A nanobody against a putative prophage integrase

An aspartate lies on a helix of the putative prophage CPS-53 integrase from Pseudomonas, a charged side chain bordered by alanine, valine and histidine. Together with neighbouring strands and a loop, this helix forms the site addressed here by a nanobody (VHH). Structures and outcomes alike are computed rather than measured, each effect coming from a comparison of modelled interfaces.

Target sequence: MPIDPAPAFRRKLSDAFLRTVSEPGKYADGEVPGLYLQVQASLKPHKPASKYWRMKYRLHGKENVYAIGRYPDIGLKDARELARAARRDVANHTAPPKDETGQTSGSVTQ

Starting nanobody: QVQLVESGGGLVQVGGSLRLSCVVSGSSLSRLPNGWYRQAPGKRREMVADISTGGTITYAGSVKGRFTISRDNAKKTSYLQMNNVKPEDTGVYYCRLITPFTYWGQGTQVTVSS

Structure prediction before any mutation:
């Protein structure tokens, strides 16, 4: 069940929130479009929740999810940097490629 | 934009050592999953070694204890150190990098001779 804990006036995740959040759900970063933290309950008793950075993006009208890595191995700053680089990579695959003459090729790689 | 170029392949005697390199351009290597795969003639491409985003390293059982993957993030280079090579290690070795997309290098041939 998706939970959006970020009301309209709360825009960004913080380090304090990341350290303490335990309720399963998807928590949007608010700064980098599509970036969110996914919190999953442990199947084992007394084990802490697992936290994963993911980035939702669209390619040719289709929604996709990029798995960035595990929190805290990847902190907030690094997750944002990786997400920004990933969005640039996605943009390069959605834009028509240019050849040496400036003409657009007819295809974009997935 | 993103390109991977492998080097360091060649002929090596059984029991010898060889170091493969993969230089990444057009992307970071730091904190991105990267790995080495190989393909022998008539066989499917198989994973040899992998480094996850968090730095966790995984090896195929057939090379564990003999091969070591590492990377130099400043030089954008992934390495595969191959020690105590066996005839079964013969094949084309490919570097892989994962962003939202999967990128492969052109491959470098490793031939193990007796």
């Amino acid at each position: 069940m998706p939970i959006d804990p970020a009301p309209a006036f709360r825009r960004k995740l913080s380090d304090a929130f990341l350290r303490t959040v335990s309720e399963p759900g998807k928590y949007a970063d608010g700064e980098v479009p599509g970036l969110y933290l996914q919190v999953q309950a442990s199947l084992k008793p007394h084990k802490p929740a697992s936290k994963y950075w993911r980035m939702k993006y669209r390619l040719h009208g289709k929604e996709n999810v990029y798995a960035i890595g595990r929190y805290p191995d990847i902190g907030l700053k690094d997750a944002r940097e990786l997400a920004r680089a990933a969005r640039r990579d996605v943009a390069n695959h959605t834009a028509p490629p240019k050849d040496e003459t400036g003409q657009t090729s007819g295809s974009v790689t997935q | 934009q993103v390109q991977l170029v492998e080097s360091g392949g060649g002929l090596v005697q059984v029991g010898g050592s060889l170091r493969l390199s993969c230089v990444v351009s057009g992307s970071s290597l730091s904190r991105l999953p990267n790995g080495w795969y190989r393909q022998a003639p008539g066989k499917r491409r198989e994973m040899v070694a992998d480094i996850s985003t968090g730095g966790t390293i995984t090896y195929a059982g057939s090379v564990k204890g003999r091969f070591t993957i590492s990377r130099d993030n400043a030089k954008k280079t992934s390495y595969l150190q191959m020690n105590n090579v066996k005839p079964e290690d013969t094949g084309v070795y490919y570097c892989r990098l994962i962003t939202p997309f999967t990128y492969w290098g052109q491959g470098t041939q490793v031939t193990v001779s007796s």

Numbering is sequential along each chain and follows no antibody scheme. The aspartate is target D89, and it accepts hydrogen bonds from T99 and Y103 in the binder's CDR3. Between them, binder P100 and F101 cover a largely nonpolar patch where helix meets strands. In CDR2, T53 hydrogen-bonds to the backbone of target I68 and rests against target I74. All mutations are in the binder, and each variant is compared with its parent, the best design up to that point.

1. R31L replaces a CDR1 arginine that rests against L82 on the target helix. The variant's affinity is estimated to be lower than the parent's. The binder settles in a different position, and L31 finds no lasting partner. Leucine suits a nonpolar neighbour in principle, but in this setting it may lack the reach or charge that holds the loop in place.

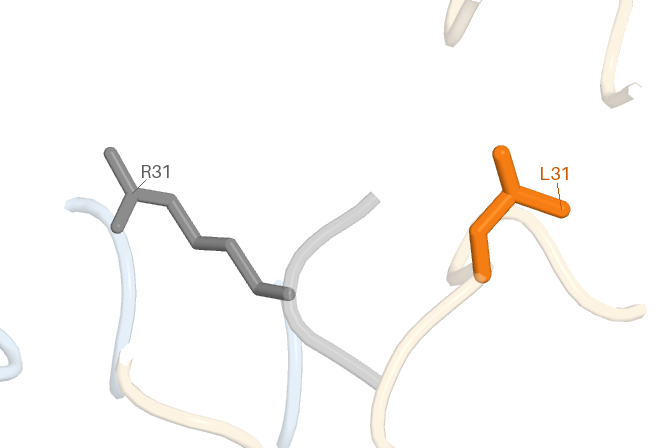
R31L, with the old binder overlaid on the new pose and no target residue near enough to draw; close-ups show old side chains in gray, new ones in orange and target residues in blue. Throughout, dashed lines are the polar contacts of just the one model drawn; the discussion ignores those that don't recur across predictions.

2. R31S puts a small polar residue in place of the same arginine beside target L82. The binder ends up binding much worse in the prediction, and it cannot be placed reliably on the target. Serine probably offers too little surface to cover L82.

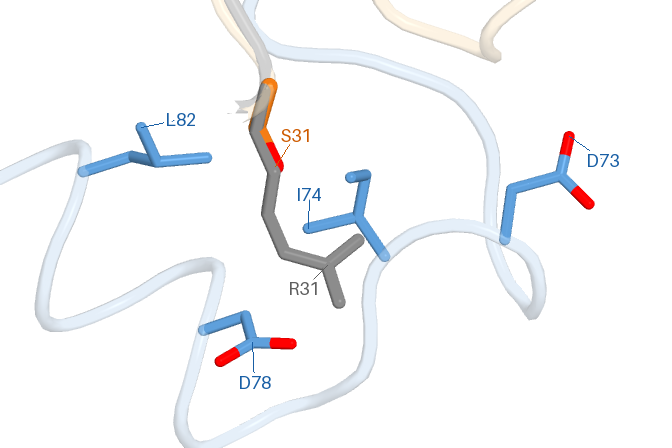
R31S overlaid on the parent's pose, with target D73, I74, D78 and L82.

3. P33R and I98K change a CDR1 proline with no persistent target contact and a CDR3 isoleucine that only grazes target Y66. In the model, the pair appears to boost binding, and this variant becomes the parent. R33 still has no regular partner and K98 still just brushes Y66, but binder L32 now meets target L82 and binder Y103 lies against target D89. The gain may be indirect, through the shape of the loops or added positive charge near an acidic helix. Neither mutation can be credited alone.

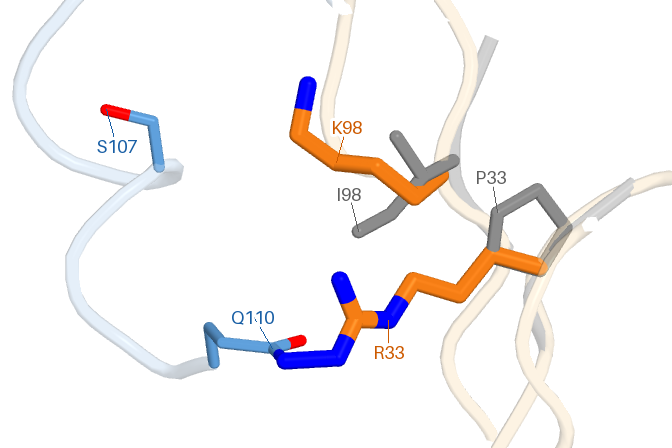
P33R and I98K, with the old binder overlaid on the new pose and target S107 and Q110 drawn.

4. L32V shortens the CDR1 leucine that touches target L82, while R96H replaces a CDR3 arginine with no stable target contact. With these mutations, predicted affinity falls. Neither new residue engages the target, the binder moves, and its T53 loses hold of target I74. Valine may be too short to reach L82, although R96H could also disturb the base of CDR3.

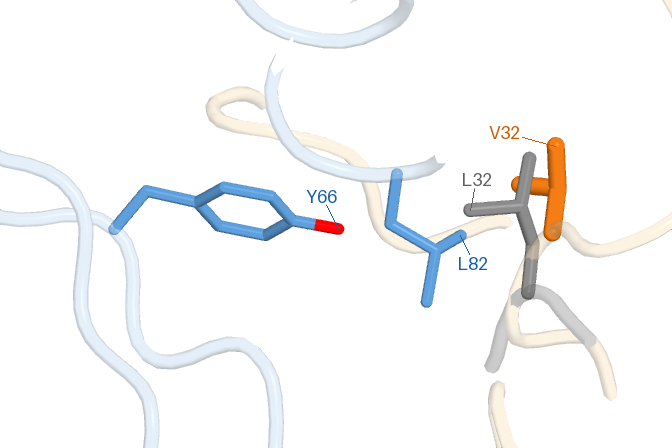
L32V with target Y66 and L82.

5. F101R exchanges the CDR3 phenylalanine that lies among target L59, D89, V90 and H93. The variant's affinity is estimated to be far below the parent's. No dependable binding arrangement emerges. Arginine could in principle pair with D89, but its charge is probably a poor replacement for a nonpolar ring against L59 and V90.

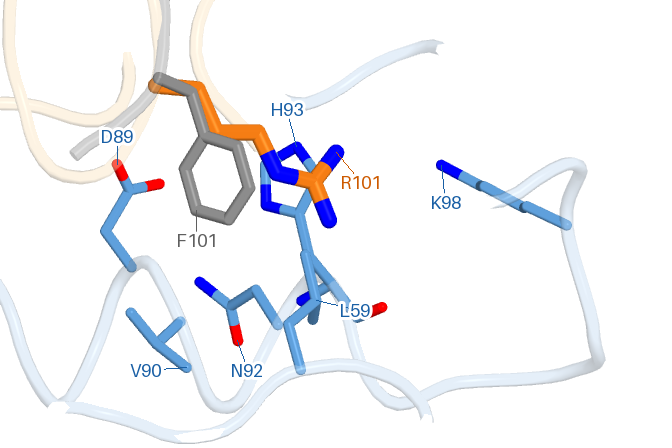
F101R overlaid on the parent's pose, with target L59, D89, V90 and H93.

6. R31L is combined with P100Q. In this parent, binder R31 touches target D78 and L82 and forms a salt bridge with D78. Binder P100 nestles against target Y57, Y66, A86 and V90, with a backbone hydrogen bond to Y57. The modelled binder ends up binding much worse, and its placement is uncertain. Glutamine would put a flexible, polar side chain into an aromatic and aliphatic niche, a plausible cause that this variant cannot separate from R31L.

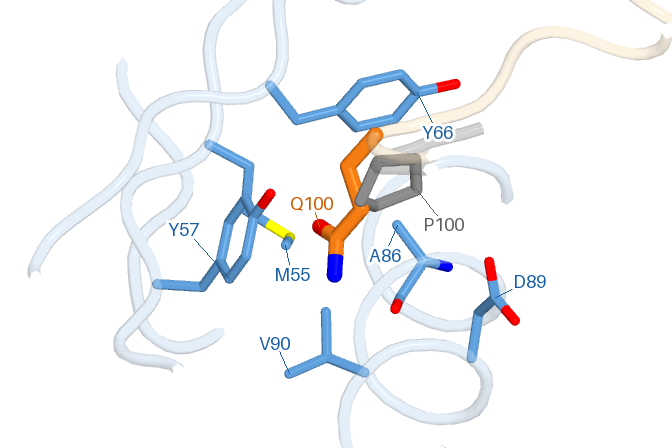
P100Q overlaid on the parent's pose, with target Y57, Y66, A86 and V90.

7. Y103L removes the CDR3 tyrosine that hydrogen-bonds to target D89 and leans on both D89 and H93. The mutation is predicted to compromise binding severely. L103 makes no lasting contact, and the binder is displaced. Its K98 gains a backbone hydrogen bond to target Y66, but the pairings of binder L32 with target L82, T53 with I68 and T99 with D89 all go. Leucine has neither hydroxyl nor ring, and the distant losses suggest that tyrosine helps orient the whole binder.

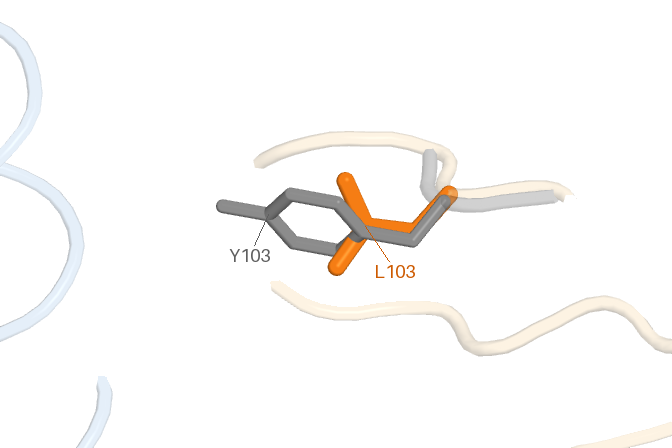
Y103L, with the old binder overlaid on the new pose and no target residue near enough to draw.

8. G54I adds a branched side chain to a CDR2 glycine that skims the target loop at D73 and I74. Computed affinity falls. I54 only grazes D73, and as the binder repositions, its L32 leaves target L82 and its T53 leaves target I74. Glycine probably allows a close approach or a backbone turn that isoleucine hinders.

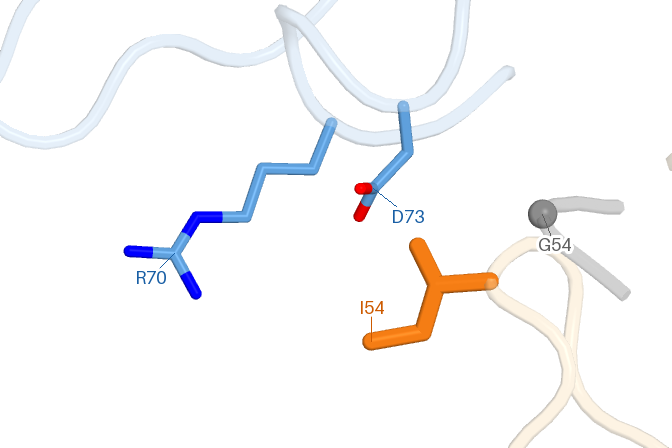
G54I with target R70 and D73.

9. G54S and F101I alter the glycine near target D73 and I74 and the phenylalanine among target L59, D89, V90 and H93. The variant's affinity is estimated to be much lower than the parent's. The model finds no convincing way to seat it. Isoleucine keeps the nonpolar character but not the broad, flat face of phenylalanine, which may explain the loss, though serine could contribute.

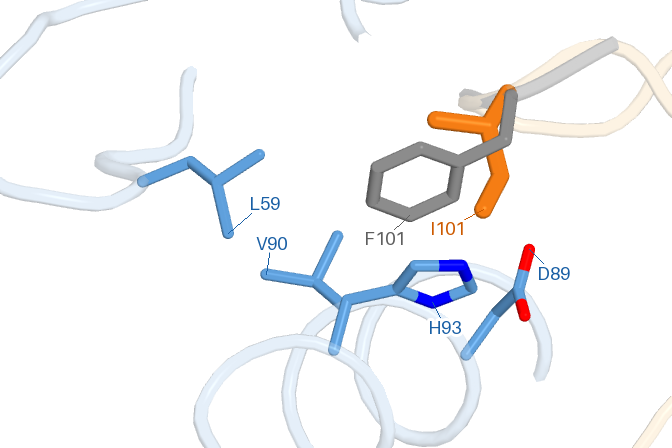
F101I overlaid on the parent's pose, with target L59, D89, V90 and H93.

10. F101H places an imidazole where the phenyl ring meets target L59, D89, V90 and H93. The binder is expected to end up binding far worse, and its position is left unresolved. An aromatic ring alone seems insufficient, probably because histidine is smaller and more polar than this patch favors.

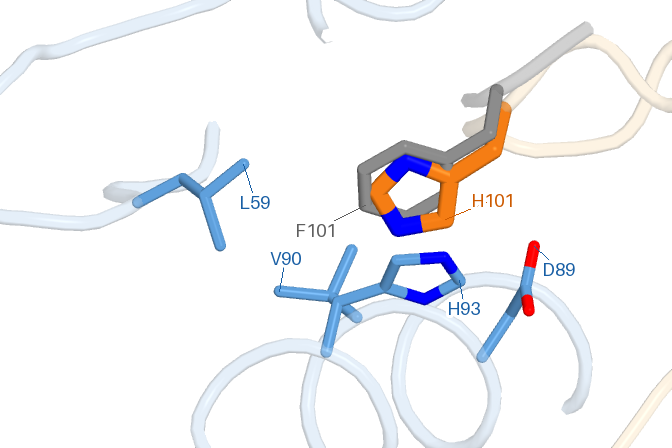
F101H overlaid on the parent's pose, with target L59, D89, V90 and H93.

11. F101L and Y103S replace the two CDR3 rings that share target D89 and H93, the first also touching target L59 and V90. Together they appear, in the calculation, to compromise binding heavily. No trustworthy complex results. Leucine covers less surface than phenylalanine, and the serine hydroxyl probably cannot reach D89 as that of tyrosine does. Either could account for the result.

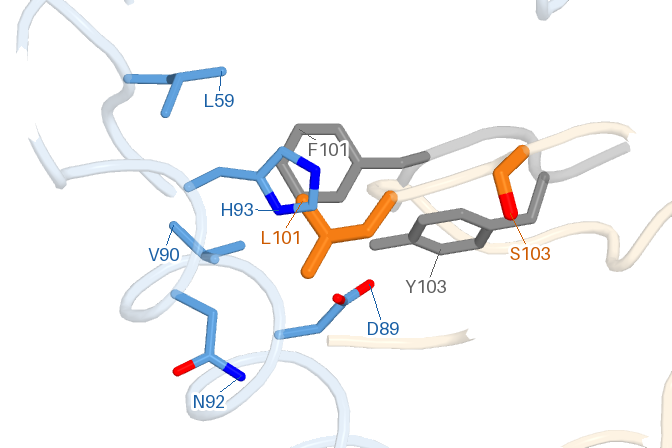
F101L and Y103S overlaid on the parent's pose, with target L59, D89, V90 and H93.

12. R31L is made alone in the parent carrying P33R and I98K, where the arginine touches target L82 and forms a salt bridge with target D78. Predicted affinity rises, and this variant becomes the parent. L31 lies along the target helix against D78, E81 and L82. Snug contact with L82 and the nonpolar stems of the two acids seems to outweigh an ion pair that water would weaken. The same mutation is unfavorable in variant 1, so its value depends on P33R, I98K or both, perhaps through how CDR1 is presented.

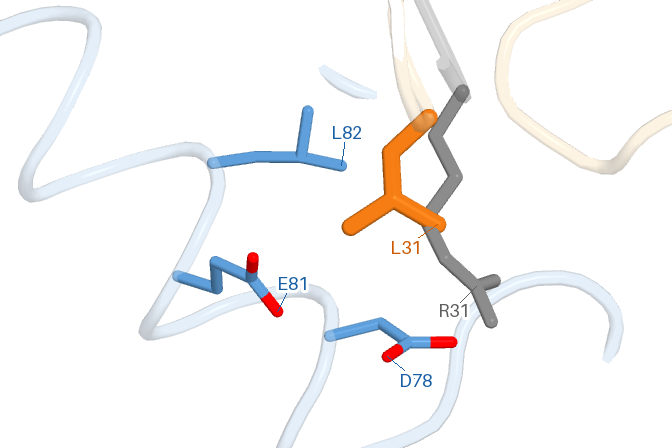
R31L with target D78, E81 and L82.

13. G54H and T99N change the glycine beside target D73 and I74 and the CDR3 threonine that hydrogen-bonds to target D89. The variant's affinity is estimated to be far lower than the parent's. H54 now contacts target I74, while N99 hydrogen-bonds to target Y66 instead and touches A86. The binder moves, taking its L31 off target E81 and its T53 off target I74 and L82. The new contacts apparently fail to repay those lost, and either mutation could be responsible.

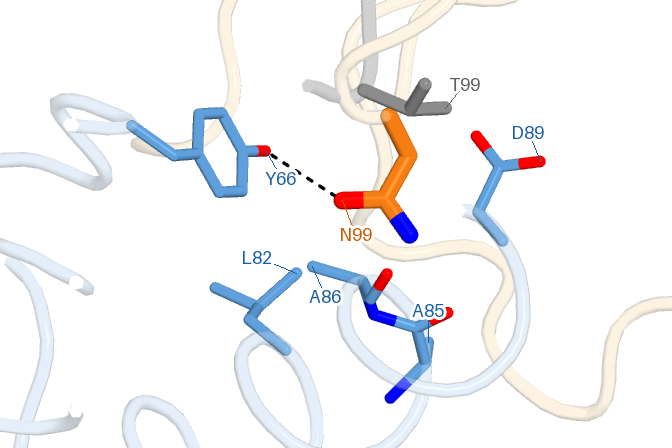
T99N with target Y66, L82, A86 and D89.

14. F101I and Y103F replace the ring against target L59, D89, V90 and H93 and remove the hydroxyl that bonds to D89. By prediction, the binder ends up binding much worse, with no well-defined position on the target. Phenylalanine at binder position 103 keeps a ring but cannot donate the hydrogen bond. Because F101I accompanies it, the worth of the hydroxyl alone remains unknown.

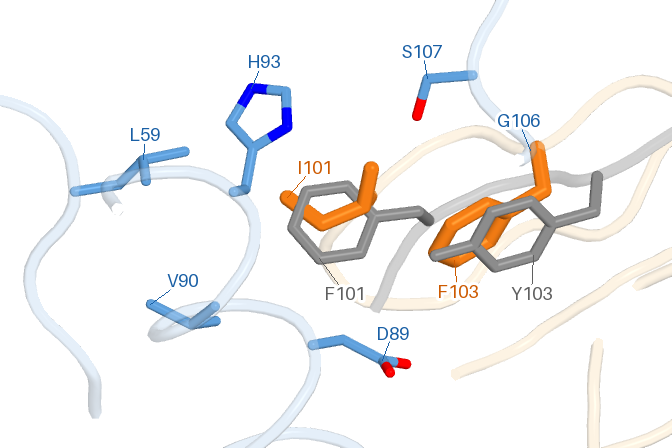
F101I and Y103F with target L59, D89, V90 and H93.

15. F101G strips away the side chain that contacts target L59, D89, V90 and H93. In the model it appears to compromise binding drastically, leaving no credible docking arrangement. Glycine would uncover the patch and loosen CDR3, which is consistent with the phenyl ring serving as an anchor.

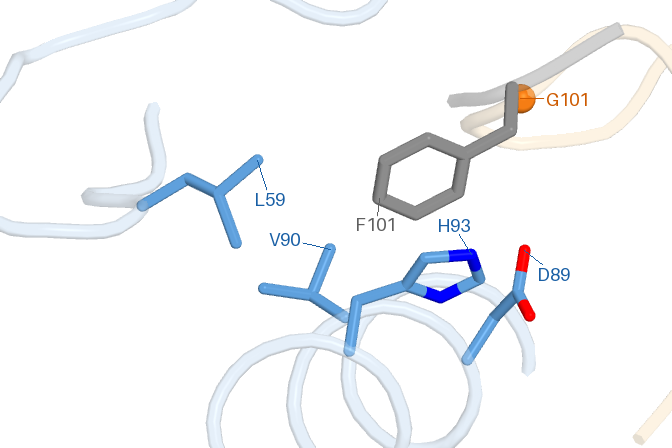
F101G overlaid on the parent's pose, with target L59, D89, V90 and H93.

16. L31R restores arginine where leucine meets target D78, E81 and L82, and P100I replaces the proline against target Y57, Y66, A86 and V90. Computed affinity falls sharply. R31 regains the D78 salt bridge but misses E81, while I100 keeps the proline's neighbours and adds D89. However, the hydrogen bonds from binder T53 to target I68 and from binder Y103 to target D89 disappear, as does the contact of T53 with L82. The reversal undoes the gain of variant 12, and isoleucine may add to the loss by changing the shape of CDR3.

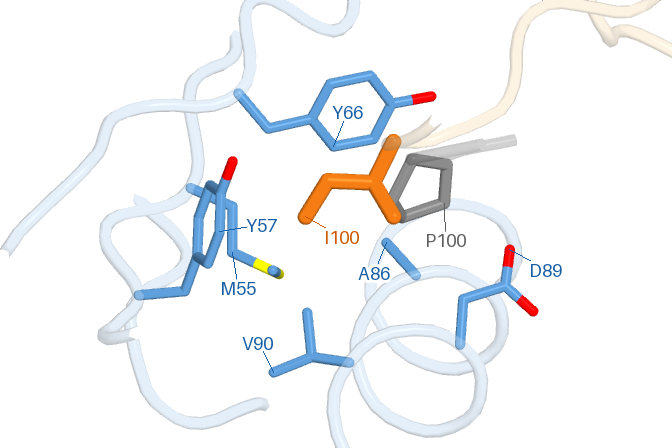
P100I with target Y57, Y66, A86, D89 and V90.

17. L32I moves the branch point of the CDR1 leucine that rests against target L82. The variant's affinity is estimated to be close to that of the parent, which is retained. I32 touches L82 only lightly, suggesting that this contact tolerates some loosening.

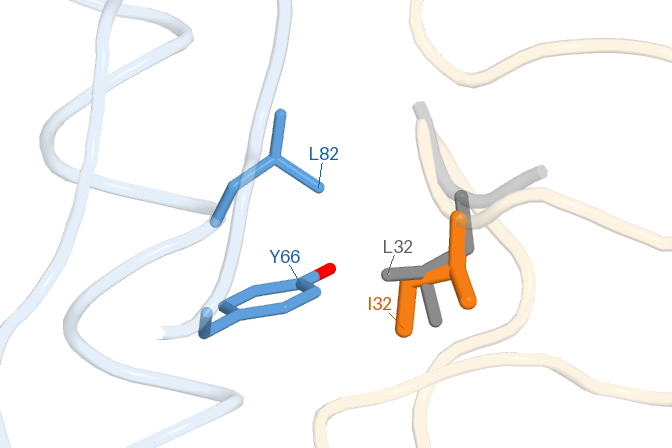
L32I with target Y66 and L82.

The best design overall is variant 12, carrying R31L, P33R and I98K. It is predicted to bind far better than the starting nanobody, although its modelled interface is only moderately certain.

Final nanobody: QVQLVESGGGLVQVGGSLRLSCVVSGSSLSLLRNGWYRQAPGKRREMVADISTGGTITYAGSVKGRFTISRDNAKKTSYLQMNNVKPEDTGVYYCRLKTPFTYWGQGTQVTVSS

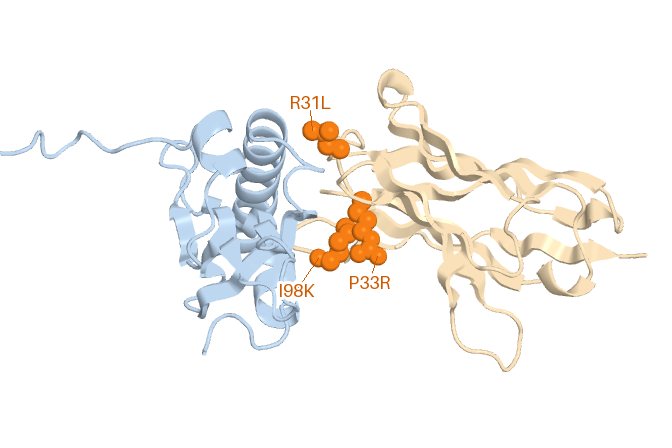
The final complex, with the target in pale blue, the binder in pale orange and the side chains that differ from the start as orange spheres.

The predictions favor a binder centred on CDR3. Binder position 101 calls for a large, nonpolar ring against target L59, V90 and H93, since every variant without phenylalanine there fares far worse. Y103 supplies a ring beside target H93 and, with T99, hydrogen bonds to target D89. Proline suits binder position 100, against target Y57, Y66, A86 and V90, although the evidence for P100 and T99 comes only from double mutants.

In CDR1, the models favor leucine at position 31 along target D78, E81 and L82, but only once the binder carries R33 and K98, whose separate roles are unknown. Leucine or isoleucine serves at position 32. In CDR2, they favor keeping T53 bonded to the backbone of target I68, with glycine next to it. The changes to avoid are a small polar residue at binder position 31, bulk at 54, charge, polarity or reduced size at 101, and loss of the tyrosine at 103.